Designing a nanobody against a MoaD/ThiS family protein

The target, a MoaD/ThiS family protein from a Verrucomicrobiota bacterium: MTVRLQYFSHLKGLRGPDRVELPEGATVAELLEAVFTAVPPLRNWDRHLLVAVGEAYADRNAVLRANDLVSLMPPVQGG

The starting nanobody: QVQLVESGGGLVQAGGSLRLSCAASGRTFSRYSSGWFRQAPGKEREIVGAITSSGGDTYYADSVRGRVTISRDYAQNTVYLQMNSLKPEDTAVYYCAAAIAVFFGDGGLYPNVKYWGQGTQVTVSS

Folding the sequences together gives this model.
């Protein structure tokens, strides 16, 4: 199944992948591990990333579906 | 679990062709992206090409582009690598892989390999 990614703020500069081909039933945690393995600098954000699937925040256990859009955001200070 | 067994390797003259096969055990293989890698003596293992789990996208390394084709038979749970116009530098052990494919906006591919085959030797004589 195809899952798409977008990045916000200074995460855009790390040139992360825009899609991952995952087995059906894969979770946000499994998606993130694939991304971090492909782009190691993104792993430095692991404990601080905010993750959304579509328009809703999601935890690492959330199950992904085909053509989901996953948004990765750094934490925002002052906001 | 997935087990991968390559076949079709051998000795071939330069300019010749070979078709490699990768037979997979396990019903979940069809859900992975698959690909072929090769390793020449004294060199690092490199991707040759990949095909997504749906078969909708293929990727080929620049060193082989235009000379190889990857295809997938879901009914037989098998992935093929057709190699044409073989050169002595294509001499290597060829490995089948099952992977999570990670794609970049510039067309780049990072294959996160979960299962490797044992390899099949391809030798191209001058």
């Amino acid at each position: 199944m195809t899952v798409r990614l977008q990045y916000f703020s200074h995460l855009k500069g790390l040139r992360g992948p825009d899609r991952v081909e995952l087995p059906e039933g894969a979770t946000v945690a499994e998606l993130l591990e694939a991304v971090f393995t492909a782009v190691p600098p993104l792993r430095n954000w692991d404990r601080h990333l905010l993750v959304a699937v579509g328009e809703a925040y999601a935890d690492r256990n959330a199950v992904l579906r085909a053509n989901d859009l996953v948004s990765l955001m750094p934490p925002v200070q002052g906001g | 679990q997935v087990q991968l067994v390559e076949s079709g390797g051998g000795l071939v003259q330069a300019g010749g062709s070979l078709r490699l096969s990768c037979a997979a055990s396990g019903r979940t293989f069809s859900r992975y992206s698959s690909g072929w890698f090769r390793q020449a003596p004294g060199k690092e293992r490199e991707i040759v090409g990949a095909i997504t789990s749906s078969g909708g996208d293929t990727y080929y390394a620049d060193s082989v582009r235009g000379r190889v084709t990857i295809s997938r038979d879901y009914a037989q749970n098998t992935v093929y690598l057709q190699m044409n116009s073989l050169k002595p530098e294509d001499t290597a052990v060829y490995y089948c892989a099952a992977a999570i494919a990670v794609f970049f906006g510039d067309g780049g591919l990072y294959p996160n390999v979960k299962y490797w085959g044992q390899g099949t030797q391809v030798t191209v004589s001058s």

Residues are numbered sequentially along each chain, not by an antibody scheme. Every structure and every verdict on binding here comes from computation, not from experiment.

The site on the target includes strand residues M1, T2 and D18 to L22, loop residues R15 to P17, P23, E24 and V39, and helix residues A34, T37 and A38. At the start, the nanobody's CDR3 makes most of the contacts. Its A101 and F103 form backbone hydrogen bonds with the target's strand, while I100, V102, F104 and Y110 lie against the surrounding surface. Y32 in CDR1 meets target P23, and T52 and D57 in CDR2 meet target E21 and R19. All mutations are in the nanobody, and each step is made from, and compared with, the best design so far.

1. What does D57L/F103Y do, removing a CDR2 charge and adding a CDR3 hydroxyl? Predicted affinity decreases sharply. D57 forms a salt bridge with target R19, whereas leucine makes no lasting contact. Y103 keeps the backbone bonds to target D18 and R19 but no longer rests on E21. The lost charge pair is a plausible cause, though either mutation could be responsible.

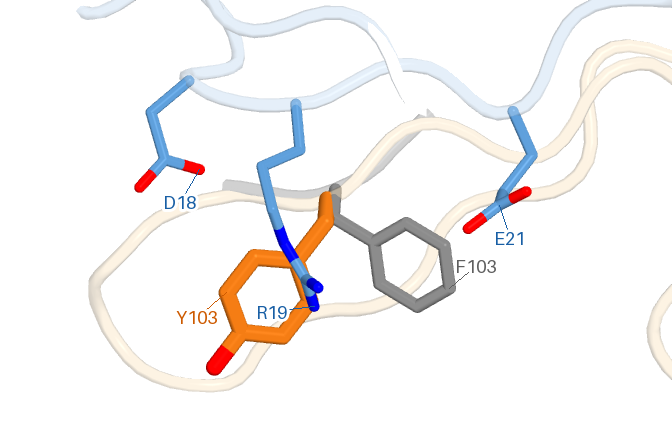
F103Y beside target D18, R19 and E21, with the old side chain gray, the new one orange and the target's residues blue. Dashes in these pictures mark polar contacts in a single prediction; the text follows the consensus of the predictions, so the two can differ.

2. How does T52L/G105P fare, with a leucine in CDR2 and a proline in CDR3? It comes out ahead in the prediction, and both mutations are carried forward. L52 lies against target E21 as threonine does, but offers more nonpolar surface. G105 only grazes target D18, while proline settles against it and may also stiffen the loop. Their separate contributions are unknown.

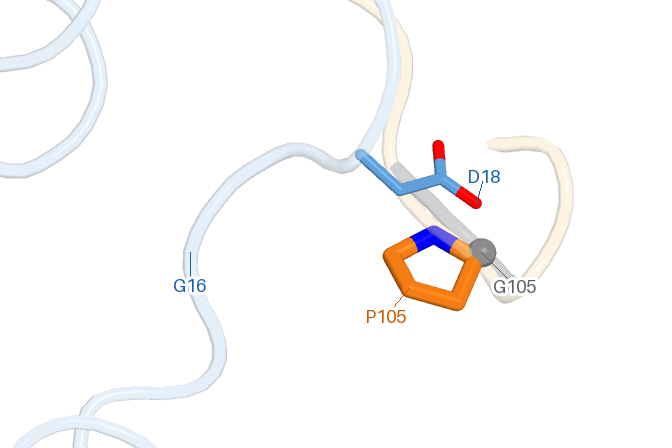
G105P with target G16 and D18.

3. And R31Q/F104M, in CDR1 and CDR3? The pair is predicted to be neutral, and is not kept. Q31 stays on target P23 without arginine's hydrogen bond to the E24 backbone. M104 retains target P17 and V39 but gives up G16. Nearby, P105 moves from target D18 to R15 and G16, and Y110 gains a bond to the target's T37 backbone, so gains may offset losses.

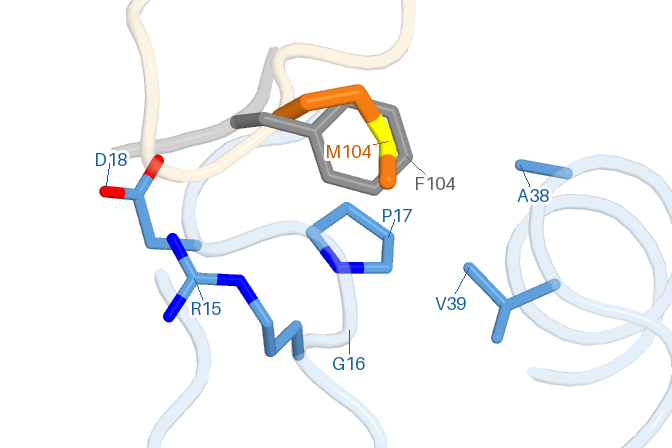
F104M with target R15 to D18, A38 and V39.

4. What about F103Y/P105G, both in CDR3? This scores far below the best design so far. The loop slips by one residue: Y103 takes V102's place among target P17, V20, A34 and A38, while V102 and F104 take over the backbone pairing. G105 scarcely reaches the target, and Y32 and I100 lose target P23. Glycine's flexibility may permit the slip, although F103Y has now appeared in two large declines.

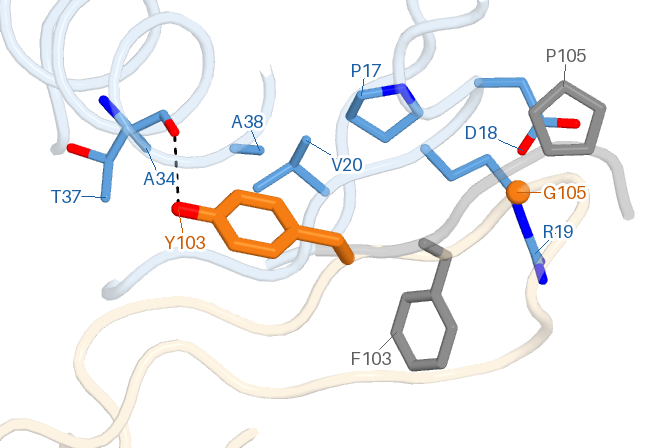
F103Y/P105G with target P17 to V20, A34, T37 and A38.

5. Does R31T/S53G, shrinking a side chain in both CDR1 and CDR2, make a difference? Predicted affinity is about unchanged, and the pair is set aside. T31 preserves the contact with target P23 and the bond to the E24 backbone. S53 only brushes target M1, E21 and L22, so glycine has little to lose at this stage. Position 31 seems not to need its positive charge.

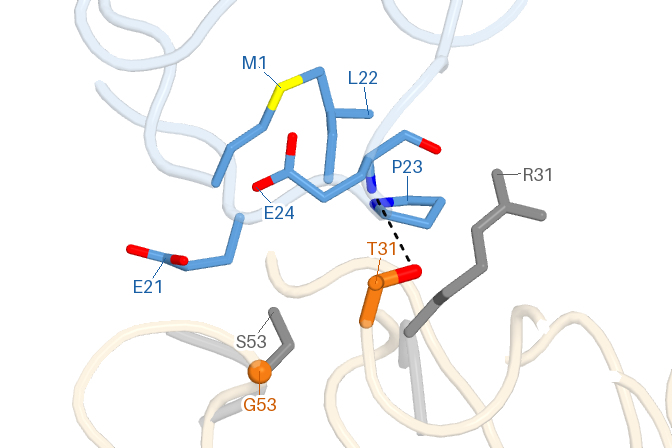
R31T/S53G with target M1 and E21 to E24.

6. What follows from L52H/S53Y/F104W, which puts new rings in CDR2 and CDR3? It is predicted to be strongly deleterious. The complex cannot be modelled with confidence, so there are no new contacts to read. The original residues sit by target E21 and, for F104, on G16, P17 and V39. Crowding is a reasonable guess, but no single mutation can be blamed.

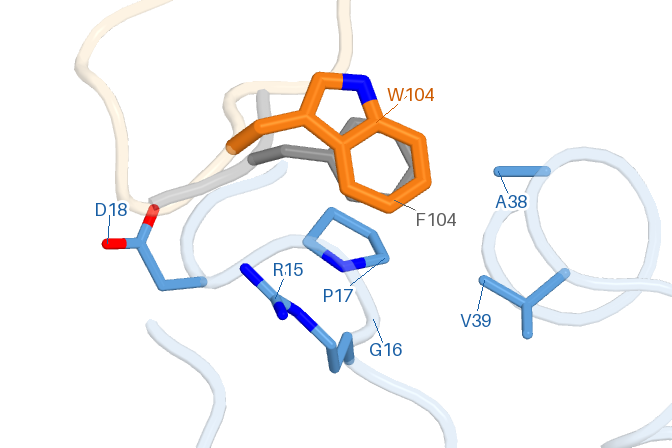
F104W with target R15 to D18, A38 and V39.

7. Further along CDR3, what comes of G108S/N112V? Predicted affinity increases, and this becomes the best design so far. Position 108 has no stable contact as either residue. N112 hardly reaches target A34 and T37, whereas valine rests on both, and I100 and V102 also gain A34. A nonpolar side chain suits the methyl groups on this helix, making N112V the likelier contributor, though it is not tested alone.

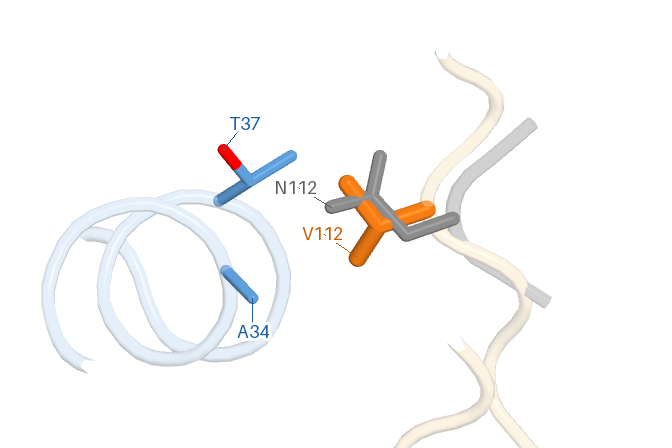
N112V with target A34 and T37.

8. How does S54F/F103E/Y110R compare, with a ring in CDR2 and opposite charges in CDR3? It comes out far behind in the prediction. F54 leans on target E21 but loses serine's hydrogen bonds to it, and S53 loses its own. E103 keeps the backbone pairing, yet puts an acid near the acidic target residues D18 and E21. R110 bonds to the target's A38 backbone but abandons T37. All could contribute.

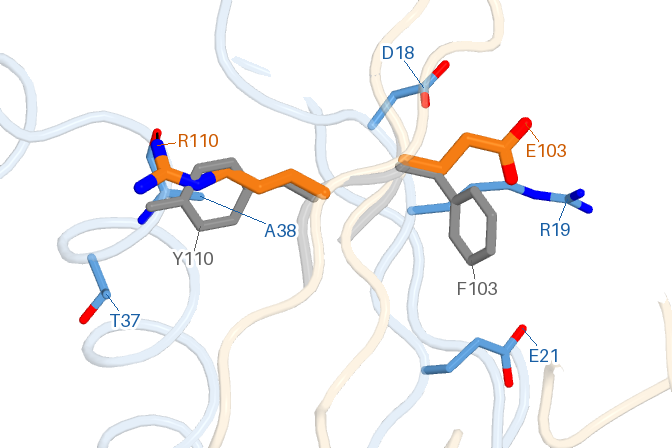
F103E/Y110R with target D18, R19, E21, T37 and A38.

9. What is the effect of L52G/V102R, removing one side chain and enlarging another? The pair scores far below the best design so far, and yields no reliable pose. Glycine cannot supply L52's contact with target E21. V102 nestles among target P17, V20, A34 and A38, a nonpolar patch that probably has little to offer a long, charged arginine.

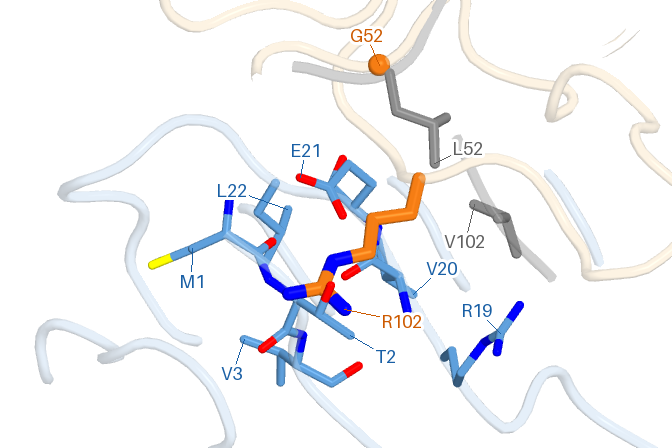
L52G/V102R laid onto the earlier design's pose, with target M1 to V3 and R19 to L22.

10. What about the conservative CDR1 pair R31K/S33A? It is predicted to be deleterious. K31 keeps target P23 but not the bond to the E24 backbone, and A33 loses serine's faint contact with target E21. S54 also loses its hydrogen bonds to E21, and I100 leaves target P23. Since step 3 gives up the E24 bond without a net cost, these indirect losses may matter more.

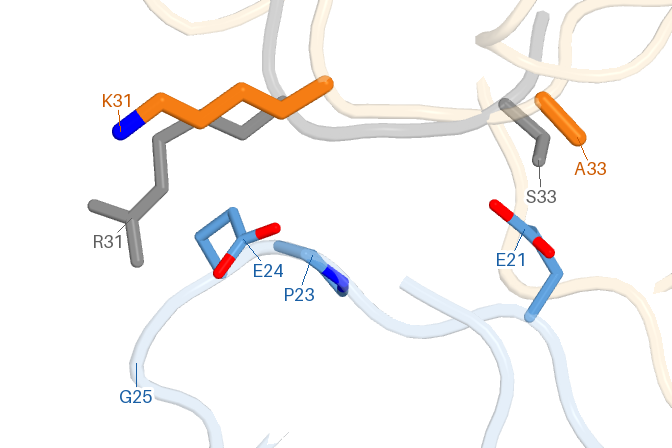
R31K/S33A with target E21 and P23 to G25.

11. Where does S53K/V102A land, lengthening one side chain and trimming another? It falls behind in the prediction. K53 trades serine's hydrogen bond with target E21 for packing against it and a bond to the L22 backbone. A102 reaches only target P17, leaving V20, A34 and A38. Alanine is probably too small to fill that patch, although lysine may share the cost.

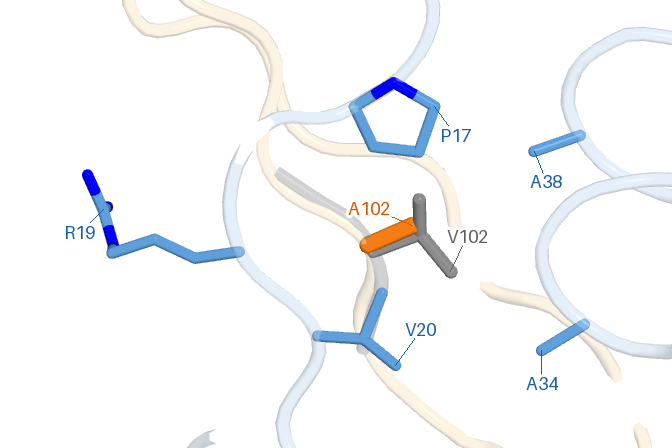
V102A with target P17, R19, V20, A34 and A38.

12. What happens with I100L/Y110D, an isomer swap and a new acid in CDR3? Predicted affinity decreases greatly. L100 keeps target L22 and P23 but loses A34, as does V102. Y110 covers target T37 and A38, while the short aspartate only skims A38. Both mutations withdraw nonpolar contact from the helix, which may explain the drop.

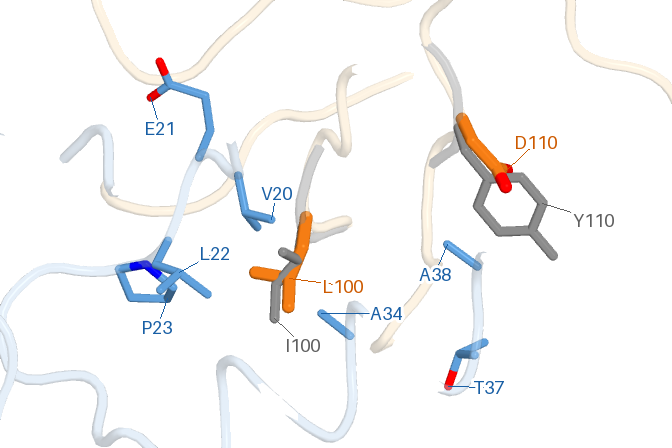
I100L/Y110D with target V20 to P23, A34, T37 and A38.

13. And I100T/F103R, making CDR3 more polar? It scores below the best design so far. T100 holds target L22 but lets go of P23 and A34. R103 keeps the backbone pairing and forms a salt bridge with target E21, but also approaches the like-charged R19. S53 and S54 each lose a bond to E21, and the new salt bridge apparently cannot make up for it all.

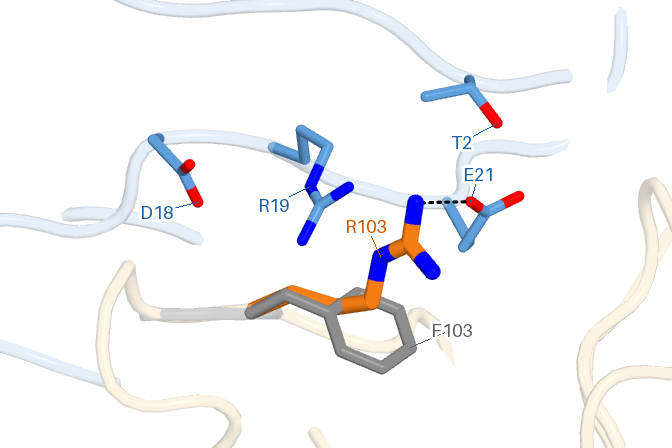
F103R with target T2, D18, R19 and E21.

14. What does the CDR3 combination A99I/F103L/F104Y bring? It is predicted to be beneficial, and all three mutations are carried forward. Position 99 has no lasting target contact before or after. L103 preserves the backbone pairing and the packing on target R19. Y104 keeps target G16 and P17 and exchanges V39 for a hydrogen bond to the A38 backbone, while I100 loses target A34. The new bond may help, but the credit cannot be divided.

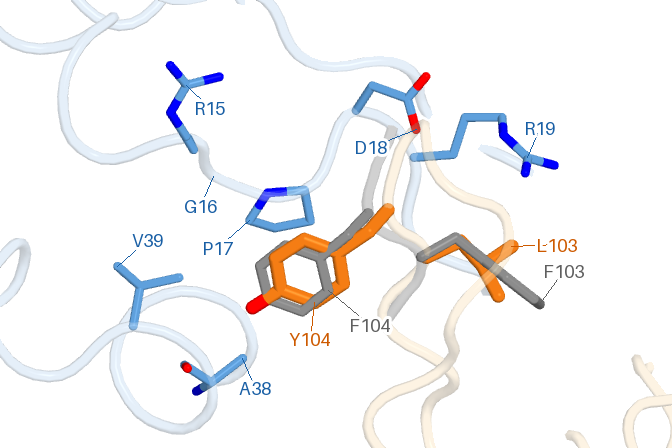
F103L/F104Y with target R15 to R19, A38 and V39.

15. How does Y32D/I100G perform, with smaller residues in CDR1 and CDR3? It comes out far behind in the prediction. D32 no longer meets target P23, and G100 leaves both L22 and P23. S33, S53 and Y104 gain hydrogen bonds to the target, but these seem a poor substitute for covering its leucine and proline.

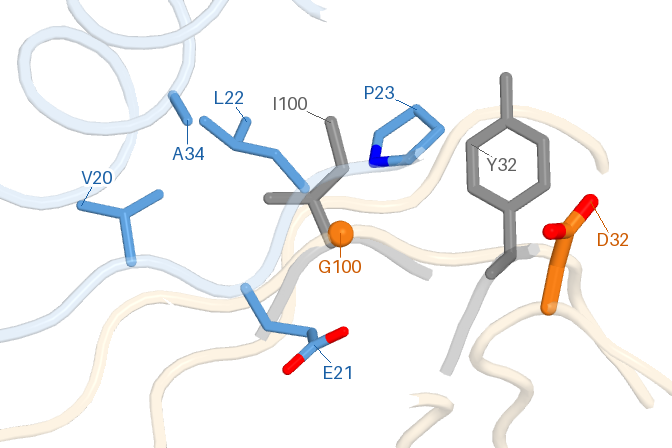
Y32D/I100G with target V20 to P23 and A34.

16. What about S33A/S54A/L103F, removing serine hydroxyls and restoring a ring? Predicted affinity decreases. F103 keeps the strand pairing and adds contact with target E21. Neither alanine engages the target, however, and S54's hydrogen bonds to target T2 and E21 vanish. As in step 10, the decline accompanies a loss of serine bonds to E21, which suggests that they matter.

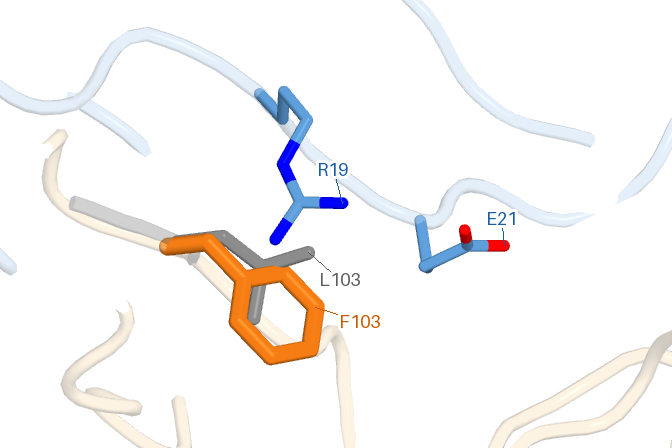
L103F with target R19 and E21.

17. Does Y59E/V102Q, with an acid in CDR2 and an amide in CDR3, change the picture? It is predicted to be highly deleterious, and no trustworthy pose emerges. Y59 has only a marginal contact with target R19, so suspicion falls on V102Q. Like arginine in step 9, glutamine is probably too long and polar for valine's nonpolar patch.

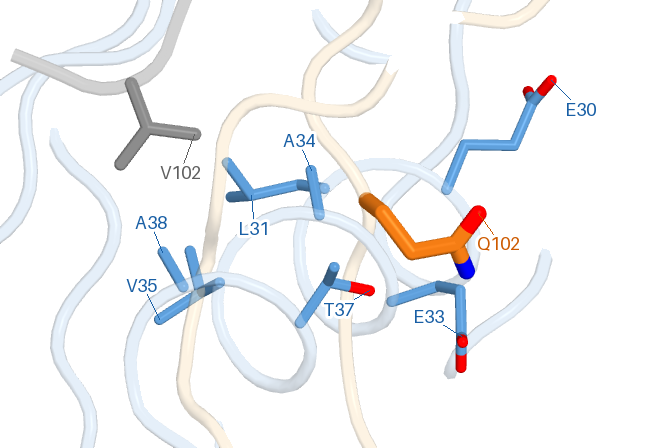
V102Q laid onto the earlier design's pose, with target E30, L31, E33 to V35, T37 and A38.

18. What results from S54I/A101Y/Y104S, redistributing bulk across CDR2 and CDR3? It scores far below the best design so far, with its placement on the target uncertain. Isoleucine lacks the hydroxyl that S54 offers target T2 and E21. Tyrosine may crowd the backbone bond between A101 and target E21, and serine lacks Y104's ring for covering target G16 and P17. These explanations remain conjectures.

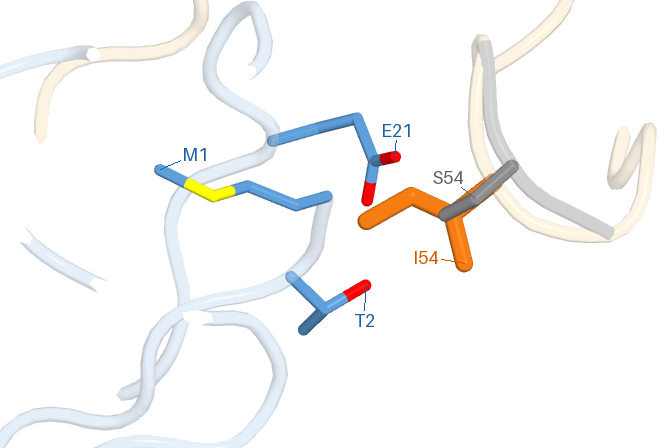
S54I laid onto the earlier design's pose, with target M1, T2 and E21.

19. How does S54A/L103N/Y104M do, changing CDR2 and CDR3 together? Predicted affinity decreases. A54 retains only the backbone bond to target E21, and N103 pairs with target R19 but no longer D18. M104 makes just glancing contacts and loses the bond to the target's A38 backbone. Methionine is tolerated in step 3, so the cost may come from the accompanying mutations or from replacing tyrosine rather than phenylalanine.

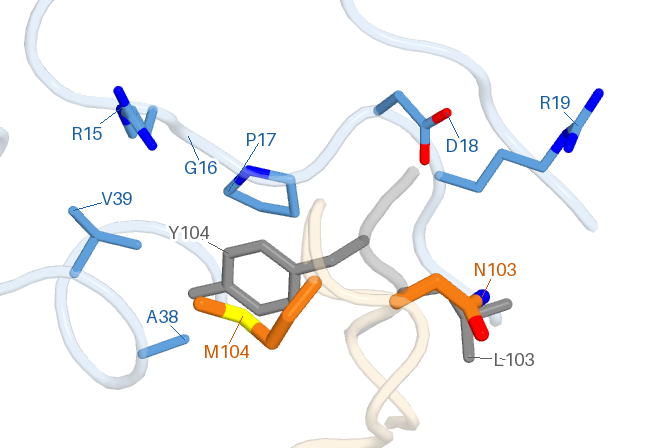
L103N/Y104M with target R15 to R19, A38 and V39.

The best design overall is that of step 14, carrying T52L/A99I/F103L/F104Y/G105P/G108S/N112V. It scores far above the starting nanobody, and its interface is predicted with confidence.

Its sequence: QVQLVESGGGLVQAGGSLRLSCAASGRTFSRYSSGWFRQAPGKEREIVGAILSSGGDTYYADSVRGRVTISRDYAQNTVYLQMNSLKPEDTAVYYCAAIIAVLYPDGSLYPVVKYWGQGTQVTVSS

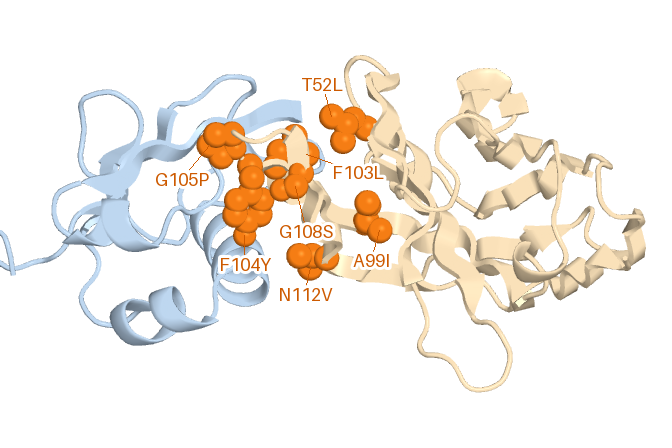
The whole final complex, with the target pale blue, the nanobody pale orange and the side chains that differ from the start as orange spheres.

What does this target want from a binder? The predictions favor a CDR3 that pairs with the target's D18 to E21 strand through the backbones of A101 and L103, with nonpolar side chains on either side. They favor valine at 102 for the patch formed by target P17, V20, A34 and A38, and I100 with Y32 over the target's L22 and P23 region. Leucine or phenylalanine suits 103, tyrosine or phenylalanine suits 104, and proline suits 105, while Y110 and V112 cover the target's helix. In CDR2, they favor leucine at 52 and serines at 53 and 54 around target E21, with D57 retained. Position 31 appears more permissive.

The predictions argue against long polar residues or alanine at 102, shrinking 100, adding charge at 32, 103 or 110, tyrosine at 103, and removing the hydroxyl at 54. Because every step combines mutations, these preferences are inferences, and whether any of the designs really binds remains unknown.